# Changes to a nanobody against a conjugal transfer protein

The target is the conjugal transfer protein from Nocardioides albidus.

Target sequence: MARHPATPTHLSDMQSRHMRITMKRRAWEAIRSEVAAAPDDLETGGILLGKDTNGGVTISVAGDPGPNAVHEPTRFLRDLNHAQRVAAAGWEHDQSVWVGEWHTHPRSNPVPSPIDIDSYLRHLADDELEFDCFISIIVSPSYEPAVAACWVVTRDAATLTPLTIESDTA

Starting nanobody, numbered sequentially rather than by an antibody scheme: QVQLVESGGGLVQAGGSLRLSCAASRSISGFNRLGWYRQAPGKQRELVADISSRGRTNYADSVKGRFTIARDNAKNTAYLQMNSLKPEDTAVYYCNARLRMPEGYDLWGQGTQVTVSS

Structure prediction before any mutation:
């Protein structure tokens, strides 16, 4: 007589597993344009806006840093008022919502720092925001060509996840 | 601009029921919270009920057990079922929606009058 275990007991640890993260070409080009314009040794970045899709997230907007952002060699602090305006415009345009952030590591690998992780965990812990996960795209422009890594961050883990760039062909 | 339009208000006898609707001009699936506030003359606006994108509800103590909030993302509408109404429930009722943004962003409807006669 065969018996099967009915239910796995680790569902919370597996929620971000196998997520598909897709980015619109225009959003990727916005990141590339900002990285190209930024000083070589200072971090830059912005927010990411998108929508839940089948088994993942599609990112439609990568925001610019705004005039009052703080750019340091190992820290980027977004211009909050600018980020809010970017988010409001995205909502008005295609109902995209805040899904994550991007920033650069000018002289290090594209792995979240402890400061990055602490920030993401604060957003994940904020019950008013209701994030299932937070998306972090980190670009290391010192590589040839520049390297980007996409991280899906949950309360339990930061998981390196493939990033697919969609075509915006007419 | 996203607009929220309330309906279903009116005059009702104490003990009666009303159902308020809040229709959004665009998809509400992206709103992380939808809710109802009320303001009686000379009083501050107070939360009545809200519901998260995942269906978690919160109610003011004064309405618990009498009012039920629901959201229907397919119809872009939130509902407030108000049962066992009391004269103290007389107020303008406002729909509120919160978008997931850095530091939040609130949208408000124009309000609908609910009057409960004794």
């Amino acid at each position: 007589m065969a018996r099967h275990p009915a239910t796995p007991t680790h569902l919370s640890d597996m929620q971000s597993r196998h997520m598909r993260i897709t980015m619109k070409r225009r959003a990727w080009e916005a990141i590339r344009s900002e990285v190209a314009a930024a000083p070589d040794d200072l971090e830059t970045g912005g927010i990411l806006l998108g929508k839940d899709t089948n088994g993942g997230v599609t990112i439609s907007v990568a925001g610019d840093p705004g005039p009052n952002a703080v750019h340091e060699p190992t820290r980027f602090l977004r211009d909050l008022n600018h980020a809010q305006r970017v988010a409001a415009a995205g909502w008005e345009h295609d109902q995209s919502v805040w899904v994550g952030e991007w920033h650069t590591h000018p002289r290090s690998n594209p792995v979240p720092s402890p400061i990055d992780i602490d920030s993401y965990l604060r957003h994940l812990a904020d019950d008013e925001l209701e994030f299932d996960c937070f998306i972090s795209i980190i670009v290391s422009p010192s590589y040839e060509p520049a390297v980007a890594a996409c991280w899906v961050v949950t309360r339990d883990a930061a998981t390196l996840t493939p990033l697919t760039i969609e075509s915006d062909t007419a | 601009q996203v607009q929220l339009v309330e309906s279903g208000g009116g005059l009702v006898q104490a003990g009666g029921s009303l159902r308020l609707s809040c229709a959004a001009s665009r998809s509400i699936s992206g709103f992380n919270r939808l809710g109802w506030y009320r303001q009686a003359p000379g009083k501050q606006r107070e939360l009545v009920a809200d519901i998260s994108s995942r269906g978690r509800t919160n109610y003011a103590d004064s309405v618990k057990g009498r009012f039920t909030i629901a959201r229907d993302n397919a119809k872009n509408t939130a509902y407030l079922q108000m049962n066992s109404l009391k004269p103290e429930d007389t107020a303008v009722y406002y729909c509120n929606a919160r978008l997931r943004m850095p530091e939040g962003y609130d949208l408000w409807g124009q309000g609908t009058q609910v009057t409960v006669s004794s």

All structures and outcomes here are model predictions, and none comes from an experiment.

## Trial 1: R100Y

Binder R100, in CDR3, hydrogen-bonds to the backbone of target W98, L129 and E130 and lies against W98, L129 and F131. Introduce R100Y and what you get is a predicted decline in binding. The starting design remains the parent.

The variant cannot be placed reliably on the target. A rigid ring with one hydroxyl probably cannot replace arginine's long reach and multiple hydrogen-bond donors.

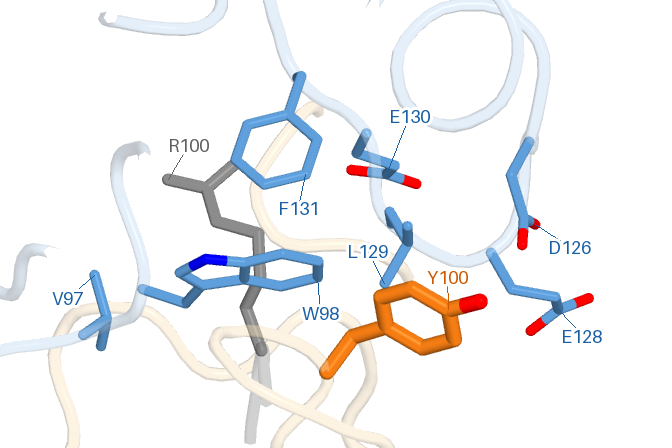
R100Y laid onto the parent's pose near target W98, L129, E130 and F131, with the old side chain gray, the new one orange and target residues blue. Here and below, any dashes link polar atoms that lie close in one sampled model; some don't hold up in repeat predictions, and the text doesn't count them.

## Trial 2: M101A

Binder M101, in CDR3, rests on target helix residues A87 and A88. Basically, M101A pushes predicted binding upward, and the variant becomes the parent.

Alanine only grazes target A87, W98 and L129, but binder Y105 now meets target A88. Removing bulk may let the loop settle better against the helix.

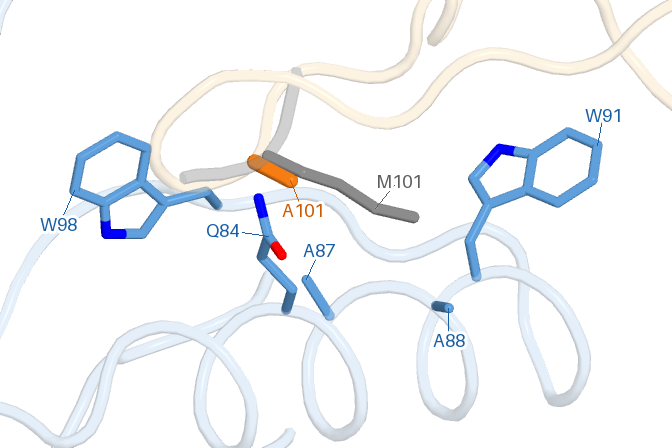
M101A beside target A87, A88 and W98.

## Trial 3: R33H

In this parent, binder R33 in CDR1 forms a salt bridge with target E128. The R33H change is roughly neutral for predicted binding and is not kept.

Histidine touches and hydrogen-bonds to E128, while binder N32 and R100 gain hydrogen bonds to the backbone of target L129. These may offset the lost salt bridge.

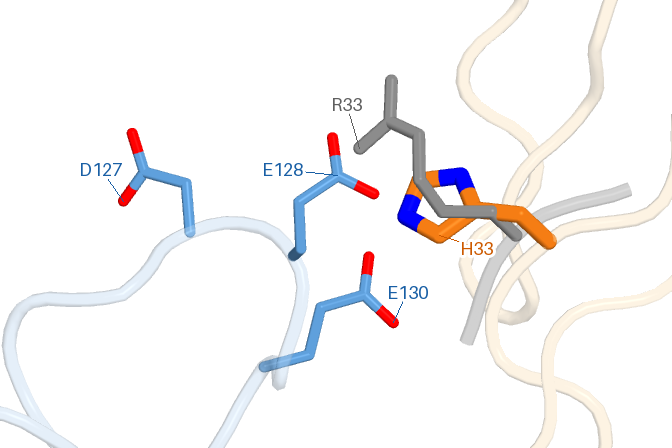
R33H near target D127, E128 and E130.

## Trial 4: P102Y

Binder P102, in CDR3, sits against target I47 and W98, and its backbone hydrogen-bonds to target Q84. Predicted binding after P102Y is far worse than that of the parent, which stays.

No reliable pose emerges. Tyrosine is probably too large for this hydrophobic site, and it removes proline's constraint on the loop.

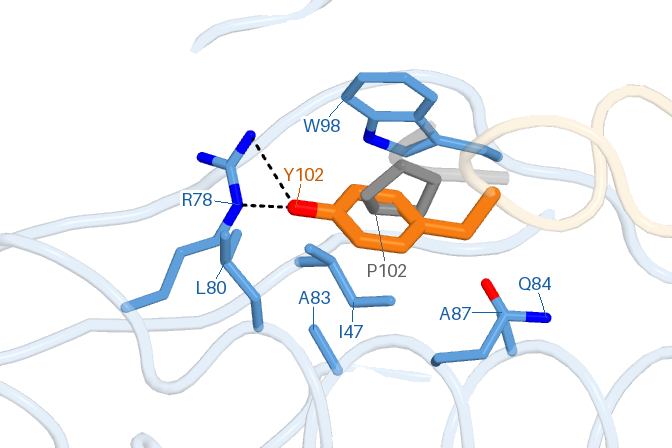
P102Y among target I47, Q84 and W98.

## Trial 5: N32F

Binder N32, in CDR1, hydrogen-bonds to the backbone of target E128. The N32F variant is built from the parent. Toward the target, it is predicted to be neither clearly stronger nor weaker, and it is not kept.

Phenylalanine finds no lasting contact, and binder R33 trades its salt bridge with target E128 for simple packing. Two gains may compensate: binder L99 reaches target A87, and binder R100 hydrogen-bonds to the backbone of target L129.

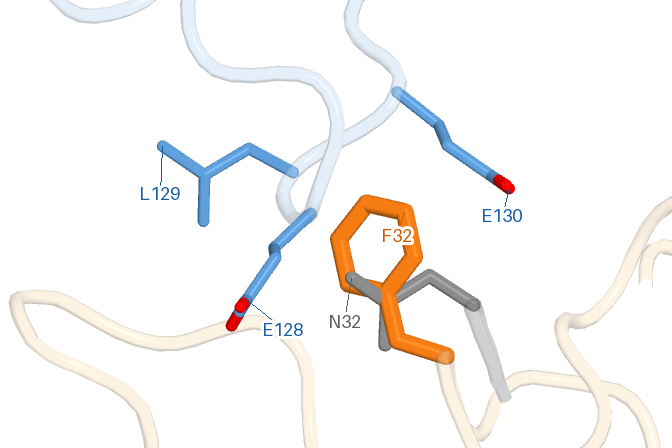
N32F near target E128, L129 and E130.

## Trial 6: S53G and E103N

Binder S53, in CDR2, hydrogen-bonds to target E130 through both backbone and side chain. Binder E103, in CDR3, leans on target L80. Introduce S53G with E103N and what you get is a predicted improvement in binding. Both changes carry forward.

G53 retains the backbone bond. N103 still touches L80 and adds a hydrogen bond from its backbone to target Q84. Binder P102 loses its own Q84 bond but reaches target A83, and binder R100 exchanges its backbone-to-backbone bond with target W98 for a bond to the L129 backbone. A neutral amide may suit the leucine's surroundings better than a carboxylate, but neither change is tested alone.

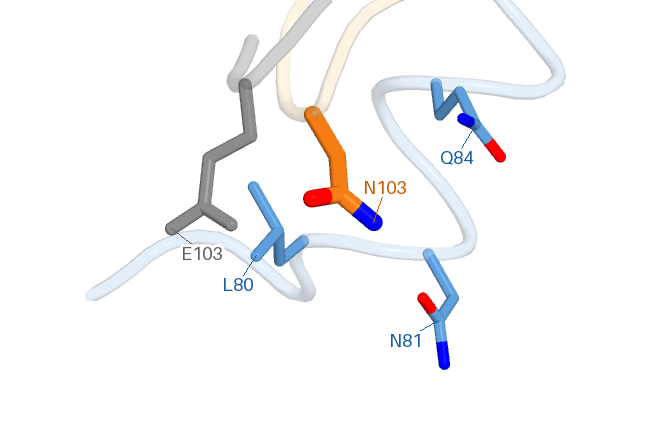
E103N beside target L80, N81 and Q84.

## Trial 7: P102I

Binder P102 now nestles against target I47, A83 and W98. Basically, P102I pushes predicted binding sharply downward, and the parent stays.

The model finds no dependable pose. Since both isoleucine and tyrosine fare badly, hydrophobicity alone seems insufficient. Proline's compact ring or restricted backbone probably matters.

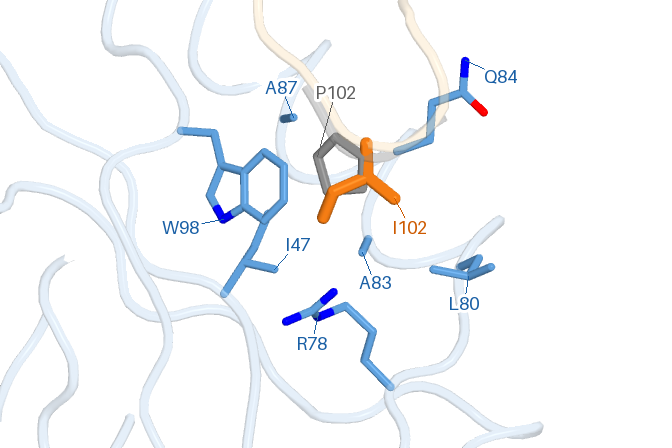
P102I among target I47, A83 and W98.

## Trial 8: R26Y and L99F

Binder R26, in CDR1, touches target Q95, and binder L99, in CDR3, lies on target W91. The combined R26Y and L99F change hurts predicted binding and is dropped.

Y26 hydrogen-bonds to target E92, and F99 covers target A88 and W91. However, binder V2 leaves W91, and binder R54 loses its bond to the backbone of target F131. The rings may displace neighboring contacts, though their effects cannot be separated.

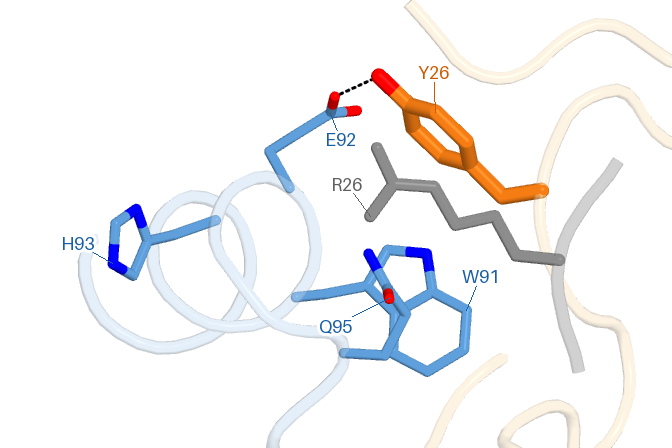
R26Y near target W91, E92 and Q95.

## Trial 9: N103Y

Binder N103 touches target L80 and hydrogen-bonds through its backbone to target Q84. Predicted binding after N103Y is worse than that of the parent, so asparagine stays.

Tyrosine loses both contacts and rests on target N81 instead. Accommodating the ring probably shifts this part of CDR3.

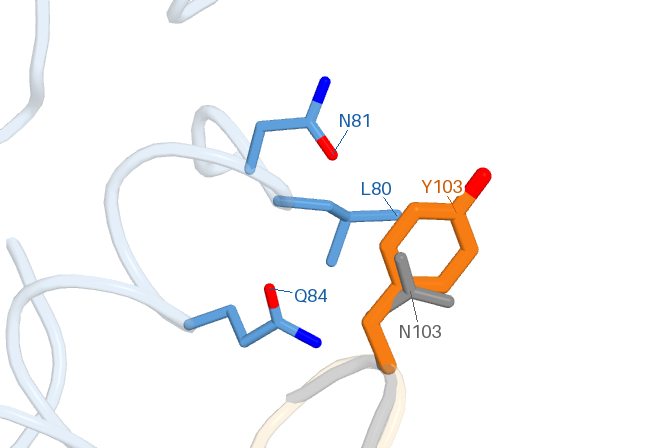
N103Y near target L80, N81 and Q84.

## Trial 10: N103S

The N103S variant is built from the parent, shortening the same binder residue beside target L80 and Q84. Toward the target, it is the weaker binder in the prediction and is dropped.

Serine keeps the backbone bond and touches Q84, but misses L80. Binder R100 regains its backbone-to-backbone bond with target W98. Taken with tyrosine, this suggests that a medium-sized side chain fits best.

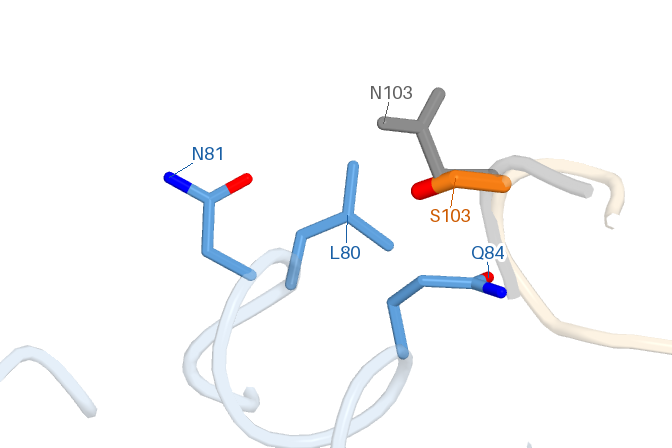
N103S near target L80, N81 and Q84.

## Trial 11: F31Y and R100N

Binder F31, in CDR1, contacts target W91. Binder R100 hydrogen-bonds to the backbone of target W98, L129 and E130 and lies along W98, L129 and F131. Introduce F31Y with R100N and what you get is a computed decline in binding. Neither is kept.

Y31 has no stable contact, and N100 holds only L129, by packing and a bond to its backbone. Asparagine is probably too short to span the site, but the lost W91 contact could also contribute.

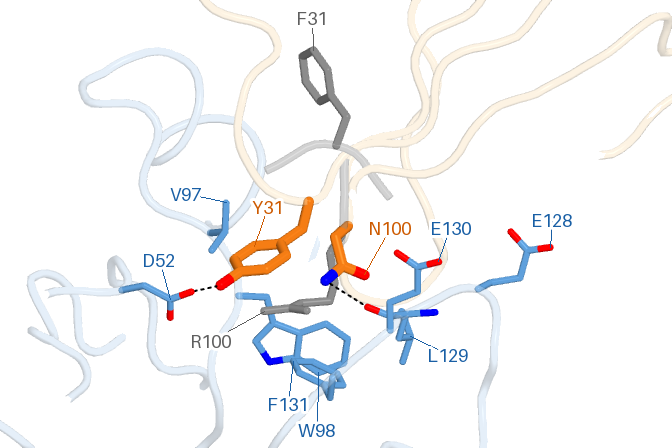
R100N and F31Y, with target W98, L129, E130 and F131.

## Trial 12: R33N and R54Y

Binder R33 forms a salt bridge with target E128. Binder R54, in CDR2, forms another with target D132, touches E130 and hydrogen-bonds to E130 and F131. Basically, R33N with R54Y pushes modelled binding downward, and the parent stays.

N33 makes no steady contact. Y54 keeps some E130 contacts and hydrogen-bonds to D132, but loses F131. Binder N32 and Y105 gain contacts with target L129 and Q84, respectively. Removing two positive charges opposite an acidic loop probably outweighs these gains, though each change's share is unknown.

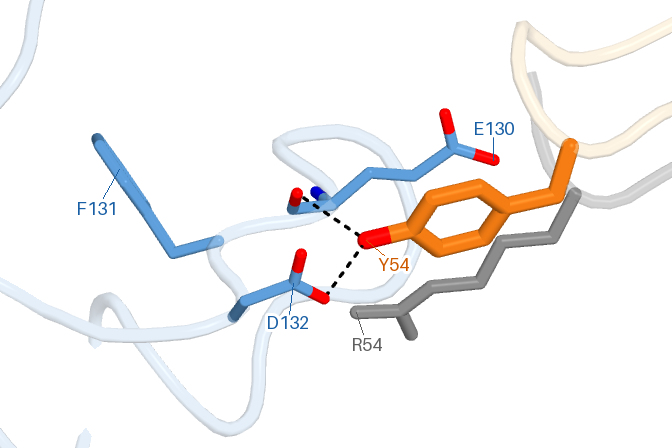
R54Y beside target E130, F131 and D132.

## Trial 13: A101M

Binder A101 only brushes target A87 and W98. The A101M change, which restores the starting residue, hurts predicted binding, so alanine stays.

Methionine presses on target Q84, A87 and A88, and binder R100 recovers its backbone-to-backbone bond with target W98. Yet binder Y105 loses A88. This mirrors trial 2 and suggests that methionine obstructs a better loop arrangement.

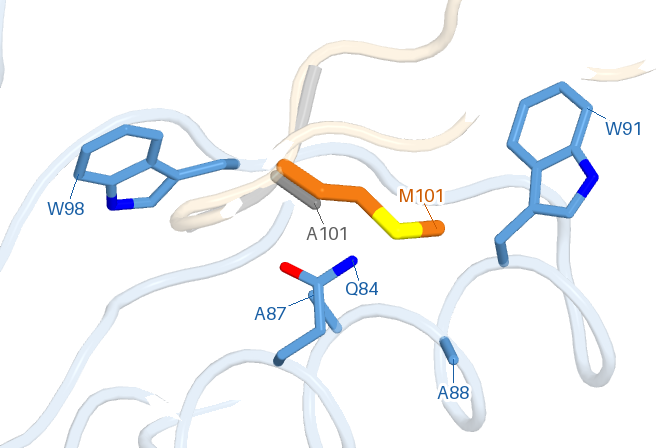
A101M beside target Q84, A87 and A88.

## Trial 14: R33K

Binder R33 pairs its positive charge with target E128. Predicted binding after R33K is on par with that of the parent, and arginine stays.

Lysine forms the same salt bridge, so arginine's particular shape appears unnecessary here.

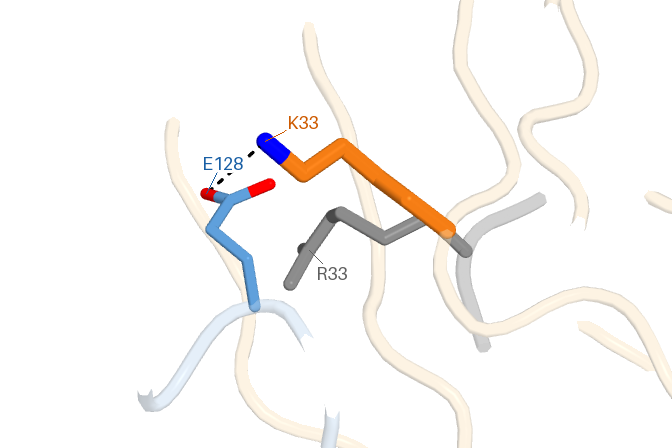
R33K beside target E128.

## Trial 15: N32T

Binder N32 hydrogen-bonds to the backbone of target E128. The N32T variant is built from the parent. Toward the target, it is predicted to be the stronger binder, and it is kept.

Threonine preserves the bond and also packs against target L129, while binder V2 gains contact with target E92. Its hydroxyl and methyl probably serve a polar backbone and a nonpolar neighbor at once, whereas phenylalanine engages neither.

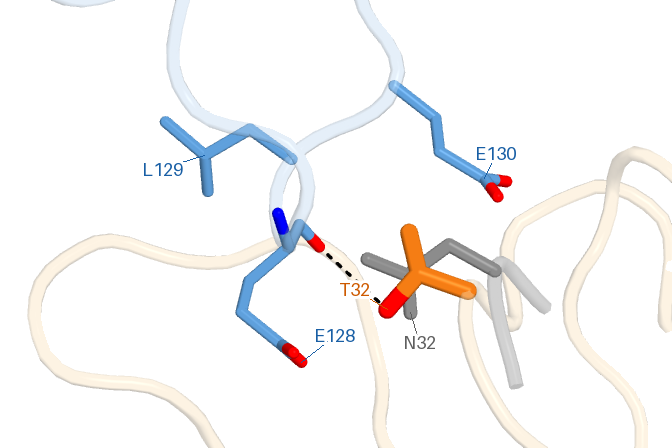
N32T beside target E128, L129 and E130.

## Combined changes: N32T, S53G, M101A and E103N

The best design carries these four changes. It is predicted to bind far better than the starting nanobody, and its interface is modelled with confidence.

Final sequence: QVQLVESGGGLVQAGGSLRLSCAASRSISGFTRLGWYRQAPGKQRELVADISGRGRTNYADSVKGRFTIARDNAKNTAYLQMNSLKPEDTAVYYCNARLRAPNGYDLWGQGTQVTVSS

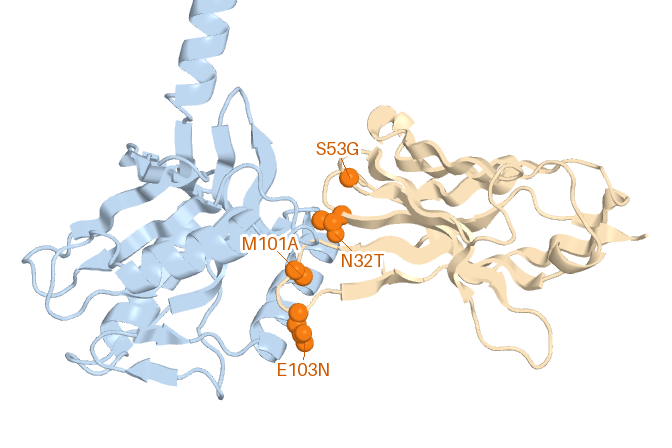
The whole final complex, with the target pale blue, the binder pale orange and side chains that differ from the start as orange spheres.

## What this target wants from a binder

In CDR3, the predictions favor proline at binder position 102, against target I47, A83 and W98, and arginine at 100, spanning target W98 and L129 to F131. They favor a small residue at 101, which appears to let binder Y105 reach the helix. Asparagine at 103 fares better than serine or tyrosine, although its contact with target L80 is absent from the final model and may not explain the preference. Binder V2, F31, L99 and L107 provide hydrophobic cover for target W91.

Opposite the target's acidic loop, E128 to D132, the predictions favor threonine at binder position 32 and retaining positive charge across 33 and 54, though 33 accepts histidine as well as lysine. Glycine at 53 is compatible, with no separately shown benefit.

The predictions argue most strongly against replacing binder P102. They also disfavor tyrosine at 100, methionine at 101, and the pairs R26Y with L99F, F31Y with R100N, and R33N with R54Y.